Researcher: The target is phage repressor protein CI from Enterobacterales, or possibly one domain of it: MRSIKVGNDSGGRDAINRLIEAYNFSTRQQLCDHLSVSKSTMANRYLRDSFPAEWIIQCALETGVSLLWLATGQGEKDDHQGLDKKGNGEPKGSYDVNPKRIKPLSKIIAPEIDKLSLKSGELIEDGKVILDSSLIPAEVGNPAIVEHENSFYLIDRNLRQLVNGLWLINIDEINSLARLSRLPGNRLIVEQGSTSFECSIDDIEVLGRALSTIKSI

The starting design is a 64-residue minibinder: DSGEDALLVDFVQGSDDLTAEERNLGALFRYALRLRAAGPGHERIDAAVRLLRRFVMAIYRAAQ

Structure prediction before any mutation:
């Protein structure tokens, strides 16, 4: 069972970036020139996240870069897994092809990230989500998605040094998302919805820092 | 073998339950089949069709 449904325009930006890498180009313009496509065509496909099947096939044929890697990011760029380099017309049975030897695609490409639901002060484990790695900052060590009031928040659960920002915290066994502001003397201003109060840094338990808000998927 | 490929193409085009990655592999399979049919043949095109058929067949069997 898939944990997240994705629309029919998906994976195009990532695939275009992998095409640029596979050709050893530095810019999208170089890719445009090579493929003989206009800047506007490339920009539109990038904007719409439209999957470029034809360009992926061309790239794999020209460069020998892994078709699976180009399409999905799974595996190694230079892994020619499953491609027959001879092309001599031998029957397909000359390989021991076993679907169980091929990793399920749903397990390889993007990190599985814990999803939690914050309801009435309780933080409830709510499965896993798969999130495109481009949506997760490179320095995030322990990401989680927290759903709260129909919004999604990307939390880094490794962050503990309290700087001003939005944080997932626990006070007296009640979990909340709160904006914290540091004051002299290890004091904090805590803003929760329409209320605010001052407390000591020792009055709260920090569970992670919110890095971004993701509107409904 | 063209019957099997047609079955797989119909499956990936008609299924609502595929992940984005599965749909994208299906799109690659359809395009590779068209490229093979339109051209004079190429060992890498034939290999790409065989590889993509394995992936799409695995998706199909898992959906049954």
């Amino acid at each position: 069972m898939r944990s997240i449904k994705v629309g029919n325009d998906s994976g195009g930006r990532d695939a275009i970036n992998r095409l640029i890498e596979a050709y050893n180009f530095s810019t999208r313009q170089q890719l445009c020139d090579h493929l003989s496509v206009s800047k506007s065509t490339m920009a539109n496909r990038y904007l719409r996240d439209s999957f470029p099947a034809e360009w992926i096939i061309q790239c794999a044929l020209e460069t020998g870069v892994s078709l699976l890697w180009l399409a999905t990011g799974q595996g190694e760029k230079d892994d020619h897994q499953g491609l027959d380099k001879k092309g001599n017309g031998e029957p397909k049975g000359s390989y021991d092809v076993n679907p169980k030897r091929i990793k399920p695609l749903s397990k390889i490409i993007a990190p599985e990230i814990d999803k939690l639901s914050l309801k009435s002060g309780e933080l409830i484990e709510d499965g896993k989500v798969i999130l495109d790695s481009s949506l997760i900052p490179a320095e995030v060590g322990n990401p989680a998605i927290v759903e709260h009031e129909n919004s999604f928040y990307l939390i880094d659960r490794n962050l503990r040094q309290l700087v001003n920002g939005l944080w997932l915290i626990n006070i007296d066994e009640i979990n909340s998302l709160a904006r914290l502001s540091r004051l002299p003397g290890n004091r904090l201003i805590v803003e929760q919805g329409s209320t605010s109060f001052e407390c000591s840094i020792d009055d709260i338990e920090v569970l992670g820092r919110a890095l971004s808000t993701i509107k409904s998927i | 073998d063209s019957g099997e490929d047609a079955l797989l193409v119909d499956f990936v085009q008609g299924s609502d339950d595929l992940t984005a990655e599965e749909r994208n592999l299906g799109a690659l399979f359809r395009y590779a089949l068209r490229l093979r049919a339109a051209g004079p043949g190429h060992e890498r095109i034939d290999a790409a069709v065989r590889l993509l058929r394995r992936f799409v067949m695995a998706i199909y069997r898992a959906a049954q």

How does it sit on the target?

Modeller: It has three helices, but no reliable placement on the target, so its contacts are unknown. All structures and changes in binding described here are predictions rather than measurements. Each candidate is compared with the template, the best design so far.

Researcher: What does N to Q at position 24, in the binder's second helix, do?

Modeller: It is expected to hurt. The longer amide leaves the binder unplaced, so no contact explains the loss.

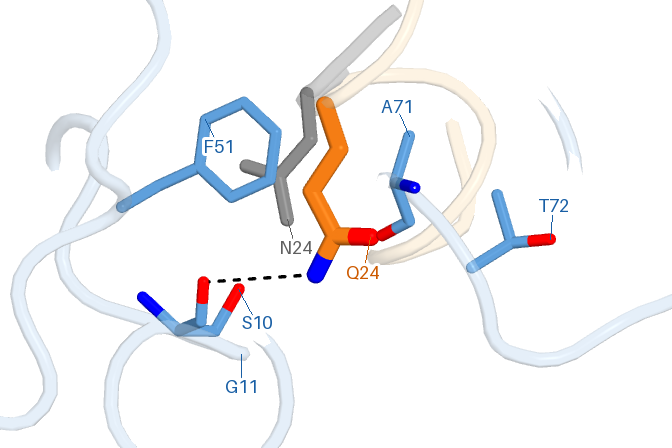
N to Q at position 24, with the old side chain gray, the new one orange, and target residues including S10 and F51 blue. The close-ups each come from a single predicted structure, whose polar contacts are dashed; the text counts only contacts that most of the models share.

Researcher: And R to E at position 44, in the third helix?

Modeller: Predicted binding is about the same. E44 rests against target L61, but reversing the charge brings no clear advantage, and the template stays.

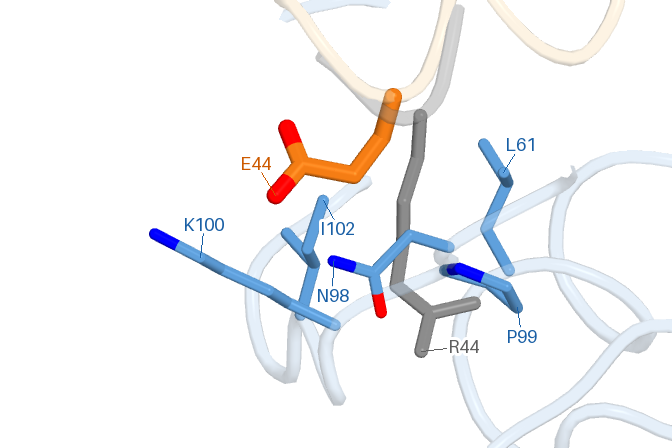
R to E at position 44, with target L61, K100 and I102.

Researcher: What about D to N at loop position 17, with N to I at position 24?

Modeller: That is a predicted loss. The pair removes a charge and adds a hydrophobic side chain, but there is still no dependable pose to interpret.

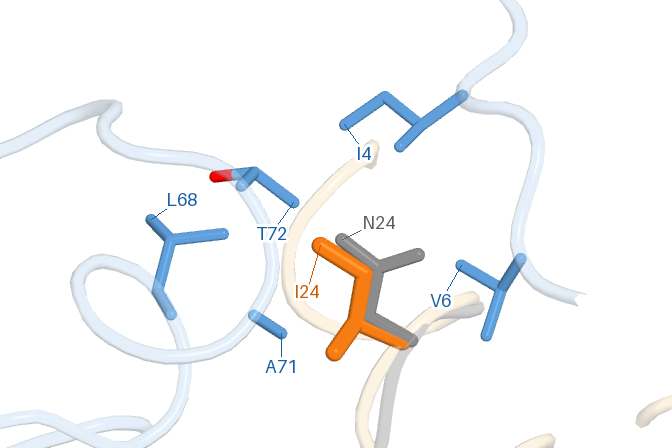
N to I at position 24, with target I4, V6 and L68.

Researcher: In the third helix, R to K at position 50 and R to E at position 54?

Modeller: Together they are expected to hurt. The placement remains uncertain, and so does the cause.

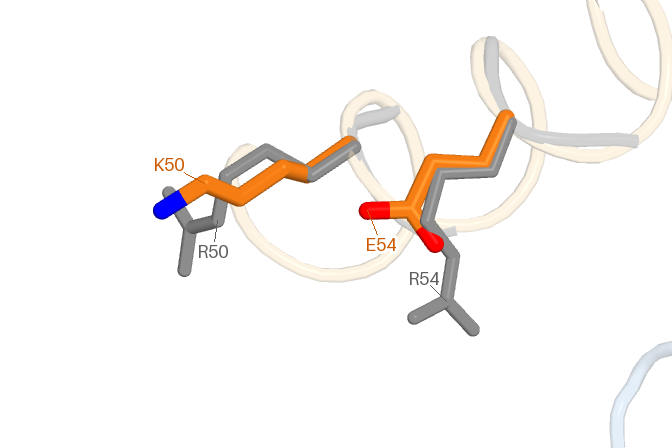
R to K at position 50 and R to E at position 54, with no target residue near enough to show.

Researcher: How about L to F at loop position 18, plus E to R at position 21 in the second helix?

Modeller: This candidate shows a predicted loss, with no trustworthy contacts to account for it. The starting design remains the template.

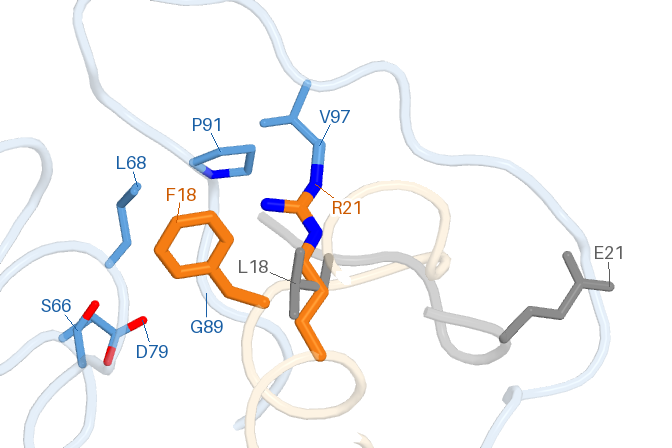
L to F at position 18 and E to R at position 21, with target S66, L68 and D79.

Researcher: What does L to E at position 51, in the third helix, do?

Modeller: It brings a large predicted gain and becomes the template. The binder now has a defined pose, though E51 only grazes target L67 and L68. Such light contact hardly explains the gain. Perhaps a charged residue at the edge of this hydrophobic patch discourages competing orientations.

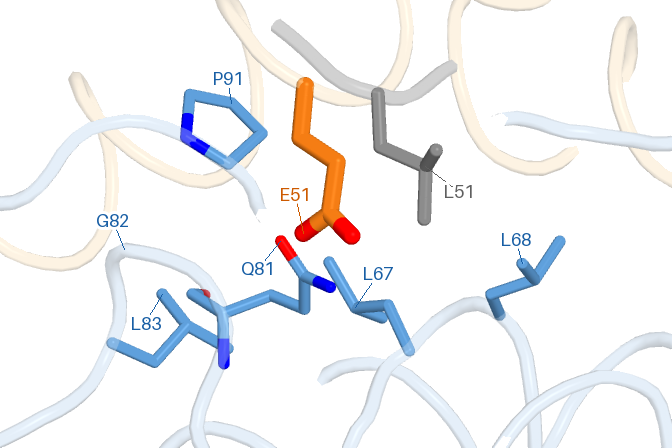
L to E at position 51, with target L67, L68 and Q81.

Researcher: Binder L28 lies against target F51, A53, I56 and I57, while binder G39, in a loop, has no stable contact. What about L to A at position 28 with G to H at position 39?

Modeller: The pair is expected to help, and both are carried forward. A28 only brushes target F51, A53 and I57, and H39 meets target I108. The binder moves, bringing its L25 onto target L68 and its A27 onto target F51, while its I45 leaves target L61. A smaller residue may let the second helix settle better, but this candidate cannot separate the two changes.

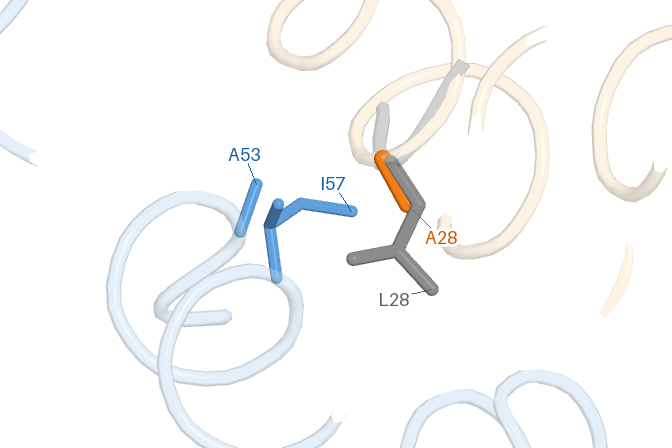
L to A at position 28, with target A53 and I57.

Researcher: Binder Y31 sits against target E54 and I57. What happens with Y to L at position 31?

Modeller: The predicted loss is large. L31 touches target A53, E54 and I57, but the binder shifts and its A27 loses target F51. Leucine probably cannot reproduce the broad ring and polar tip of tyrosine.

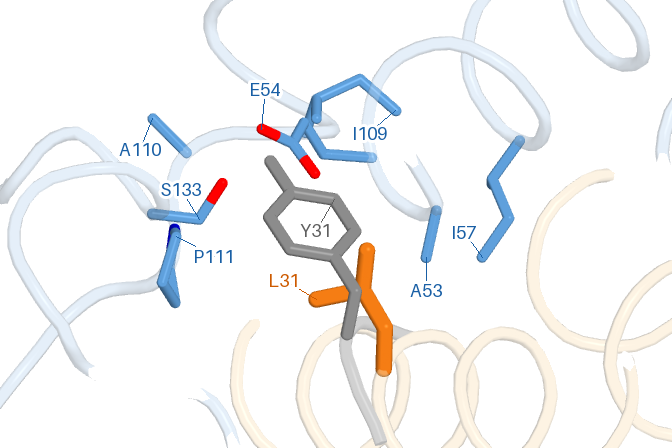
Y to L at position 31, with target A53, E54 and I57.

Researcher: Binder N24 hydrogen-bonds to the backbone of target S10 and touches target F51, while binder A38 has no lasting contact. And N to R at position 24 with A to S at position 38?

Modeller: They are expected to hurt badly, and the binder can no longer be placed reliably. Arginine may be too long to keep asparagine's backbone bond, although the serine could contribute too.

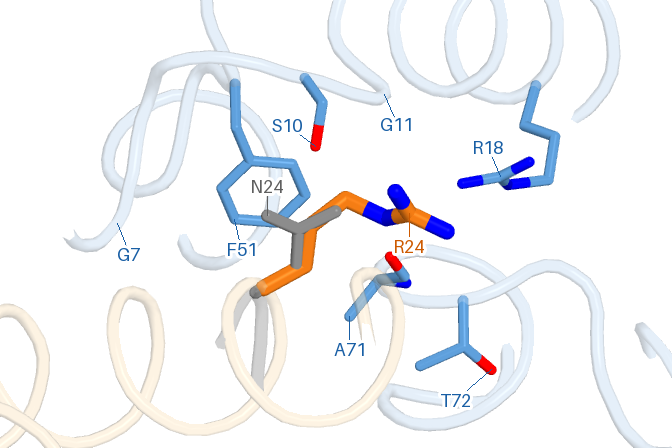
N to R at position 24, with target S10, G11 and F51.

Researcher: Binder loop residue D16 has no consistent partner on the target. What about D to Q at position 16?

Modeller: Predicted binding is essentially unchanged, so the template stays. Q16 skims target R2, and in a shifted pose binder E21 hydrogen-bonds to target Q74 and binder L35 meets target I57. Extra contacts need not add up to a gain.

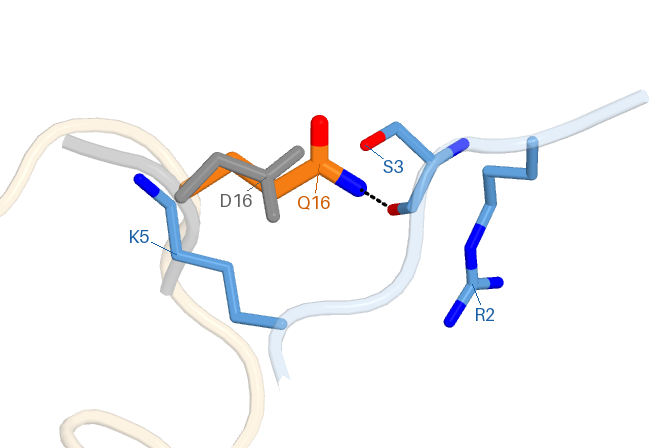
D to Q at position 16, with target R2, S3 and K5.

Researcher: Binder V12, in the first helix, makes no regular contact, and binder A20 just reaches target S10. How do V to I at position 12 and A to E at position 20 fare?

Modeller: The prediction is neutral, and neither is kept. The pose adjusts, and E20 lies against target S10 with a hydrogen bond, while I12 still lacks a partner. The new bond may merely replace one to water.

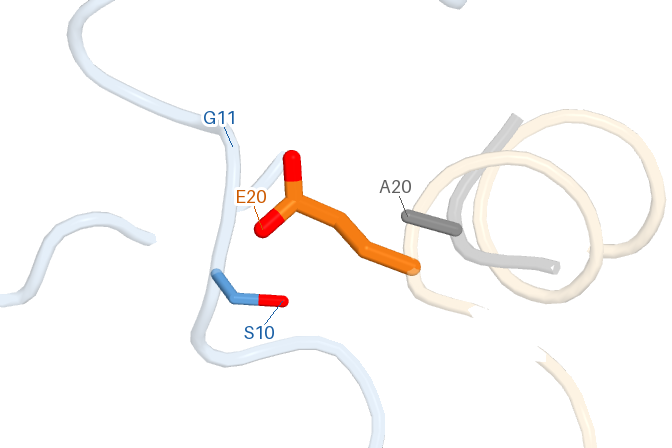
A to E at position 20, with target S10 and G11.

Researcher: Binder R34, in the second helix, has no persistent target contact. What does R to L at position 34 do?

Modeller: It gives a predicted gain and joins the template. L34 packs against target I130, and as the binder repositions, its R30 forms a salt bridge with target E112. Leucine probably suits the hydrophobic strand residue better than arginine does, and the bridge may add to that.

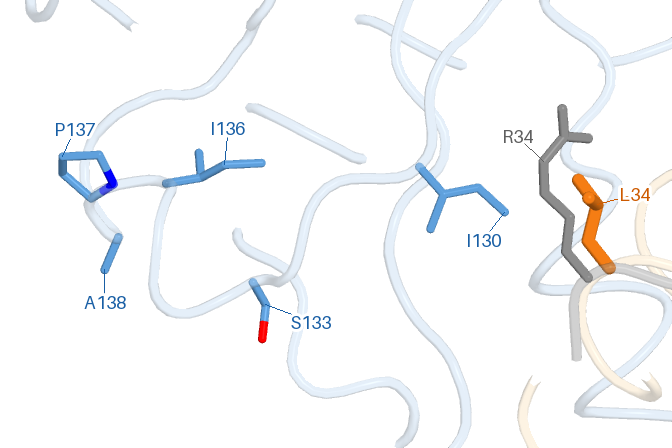
R to L at position 34, with target I130, S133 and I136.

Researcher: Binder E21 touches target T72, and binder L25 covers target L68 and T72. What about E to Y at position 21 with L to T at position 25?

Modeller: A large predicted loss follows, with no reliable pose. Shorter, more polar threonine may cover target L68 poorly, but the tyrosine's share is unknown.

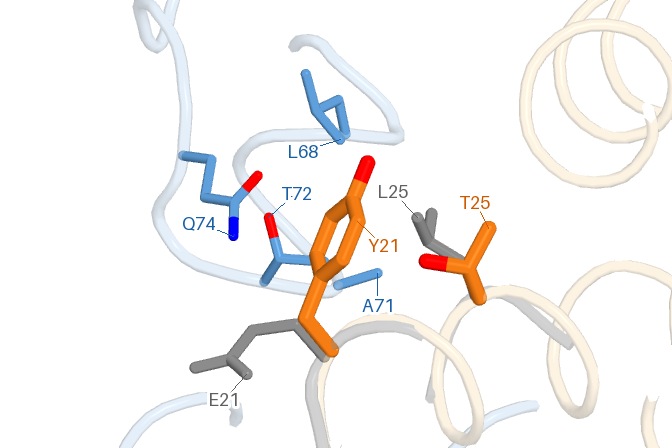
E to Y at position 21 and L to T at position 25, with target L68, T72 and Q74.

Researcher: Binder A28 lightly contacts target F51, A53 and I57, and binder R30 pairs with target E112. And A to T at position 28 with R to G at position 30?

Modeller: These are expected to hurt greatly. T28 presses on target I57, while G30 only grazes target I4 and V6. The binder shifts: its A27 leaves target F51, and its Y31 loses target I130 and a hydrogen bond to the backbone of target A110. Glycine removes the salt bridge and may loosen the helix, while branched threonine may crowd the interface. Either could be responsible.

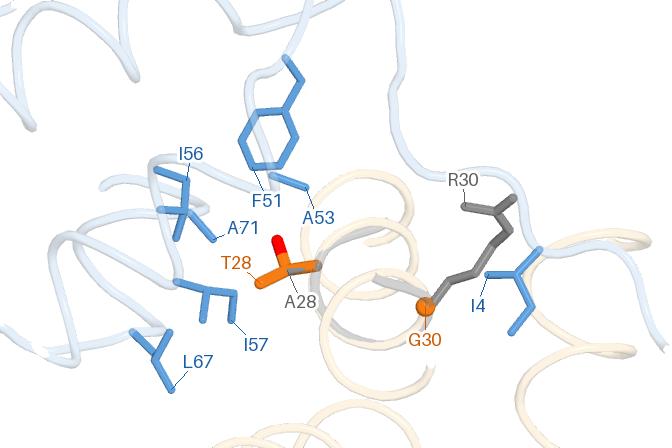
A to T at position 28 and R to G at position 30, with target I4, F51 and I57.

Researcher: Starting from those same light contacts, what about A to L at position 28 alone?

Modeller: Restoring leucine is a predicted loss, so alanine stays. L28 packs against target A53, I56 and I57, binder E21 bonds to target Q74, and binder L35 reaches target I57. Yet binder A27 loses target F51. This isolates position 28 and suggests that a small residue there lets its neighbour seat better.

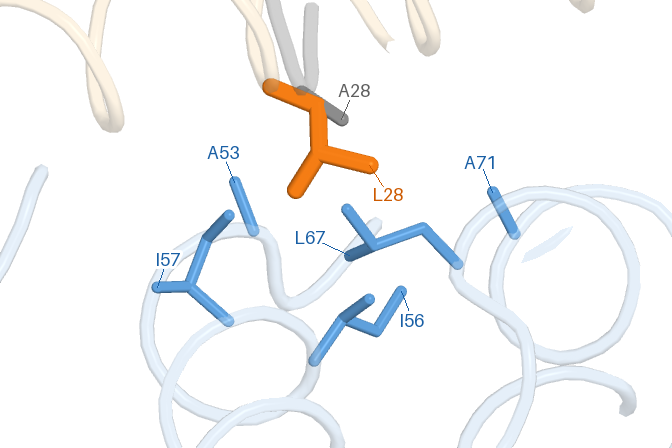
A to L at position 28, with target A53, I56 and I57.

Researcher: Binder L35 rests on target I108 and I109. How does L to F at position 35 do?

Modeller: It is expected to hurt severely. F35 lies on target I57 and L61 instead, and the pose moves. Binder R30 loses its salt bridge, and binder Y31 loses target I57 and its bond to target A110. The larger ring seems to pull the helix out of alignment.

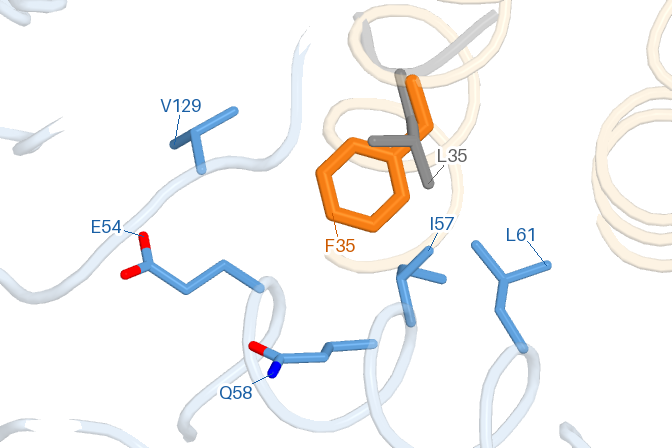
L to F at position 35, with target E54, I57 and L61.

Researcher: Binder E51 now lies against target L67. What about E to Y at position 51?

Modeller: That brings a large predicted loss. Y51 hydrogen-bonds to target S66 and packs against target L67 and L68, but the binder is displaced. Its R30 loses target E112, and its Y31 loses target A53 and the bond to target A110. Tyrosine, like the original leucine, may favor hydrophobic contact at the expense of the overall orientation.

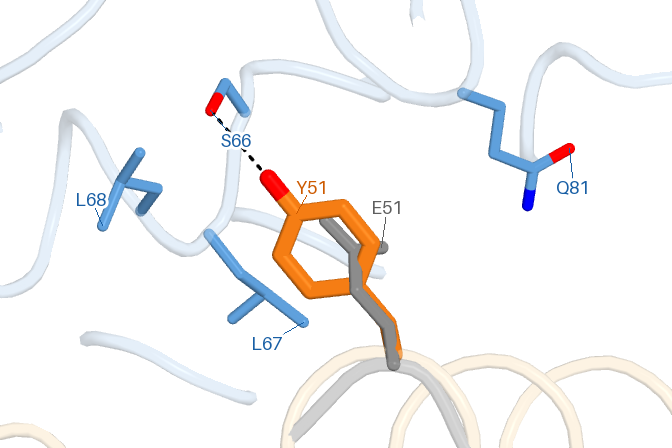
E to Y at position 51, with target S66, L67 and L68.

Researcher: Which design comes out best overall?

Modeller: The one carrying A28, L34, H39 and E51, with a confidently modelled interface and a large predicted gain over the start: DSGEDALLVDFVQGSDDLTAEERNLGAAFRYALLLRAAHPGHERIDAAVRELRRFVMAIYRAAQ

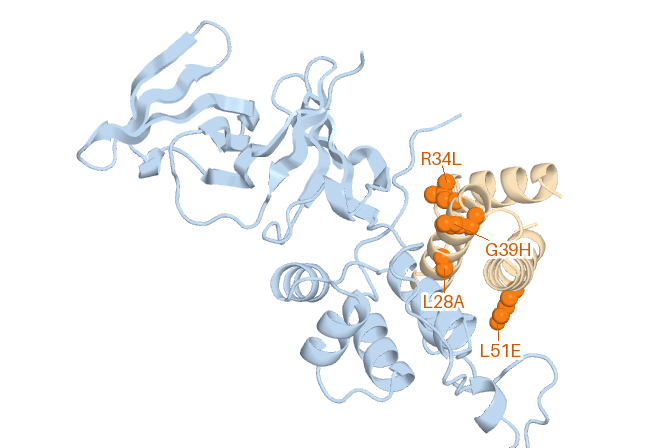
The final complex, with the target pale blue, the binder pale orange, and side chains that differ from the start as orange spheres.

Researcher: What does this target want from a binder?

Modeller: The predictions favor an interface carried by the binder's second helix. Its Y31 spans target A53, E54, I57 and I130 and bonds to the backbone of target A110. Binder leucines cover hydrophobic patches: L25 on target L68, L34 on target I130, and L35 on target I108 and I109. Small binder residues at 27 and 28 appear to allow a close fit near target F51. The polar anchors are binder N24, on the backbone of target S10, and binder R30, on target E112, though R30 is never changed alone.

Around that helix, binder H39 touches target I108, and binder L52 and F55 meet target L67 and L68 respectively, with their individual contributions untested. At binder position 51, glutamate is strongly favored over leucine or tyrosine.

In the binder, the predictions argue against extra bulk at 28 or 35, leucine at 31, and replacing N24. Above all, they disfavor gaining local contacts at the cost of those made by binder A27, R30 and Y31.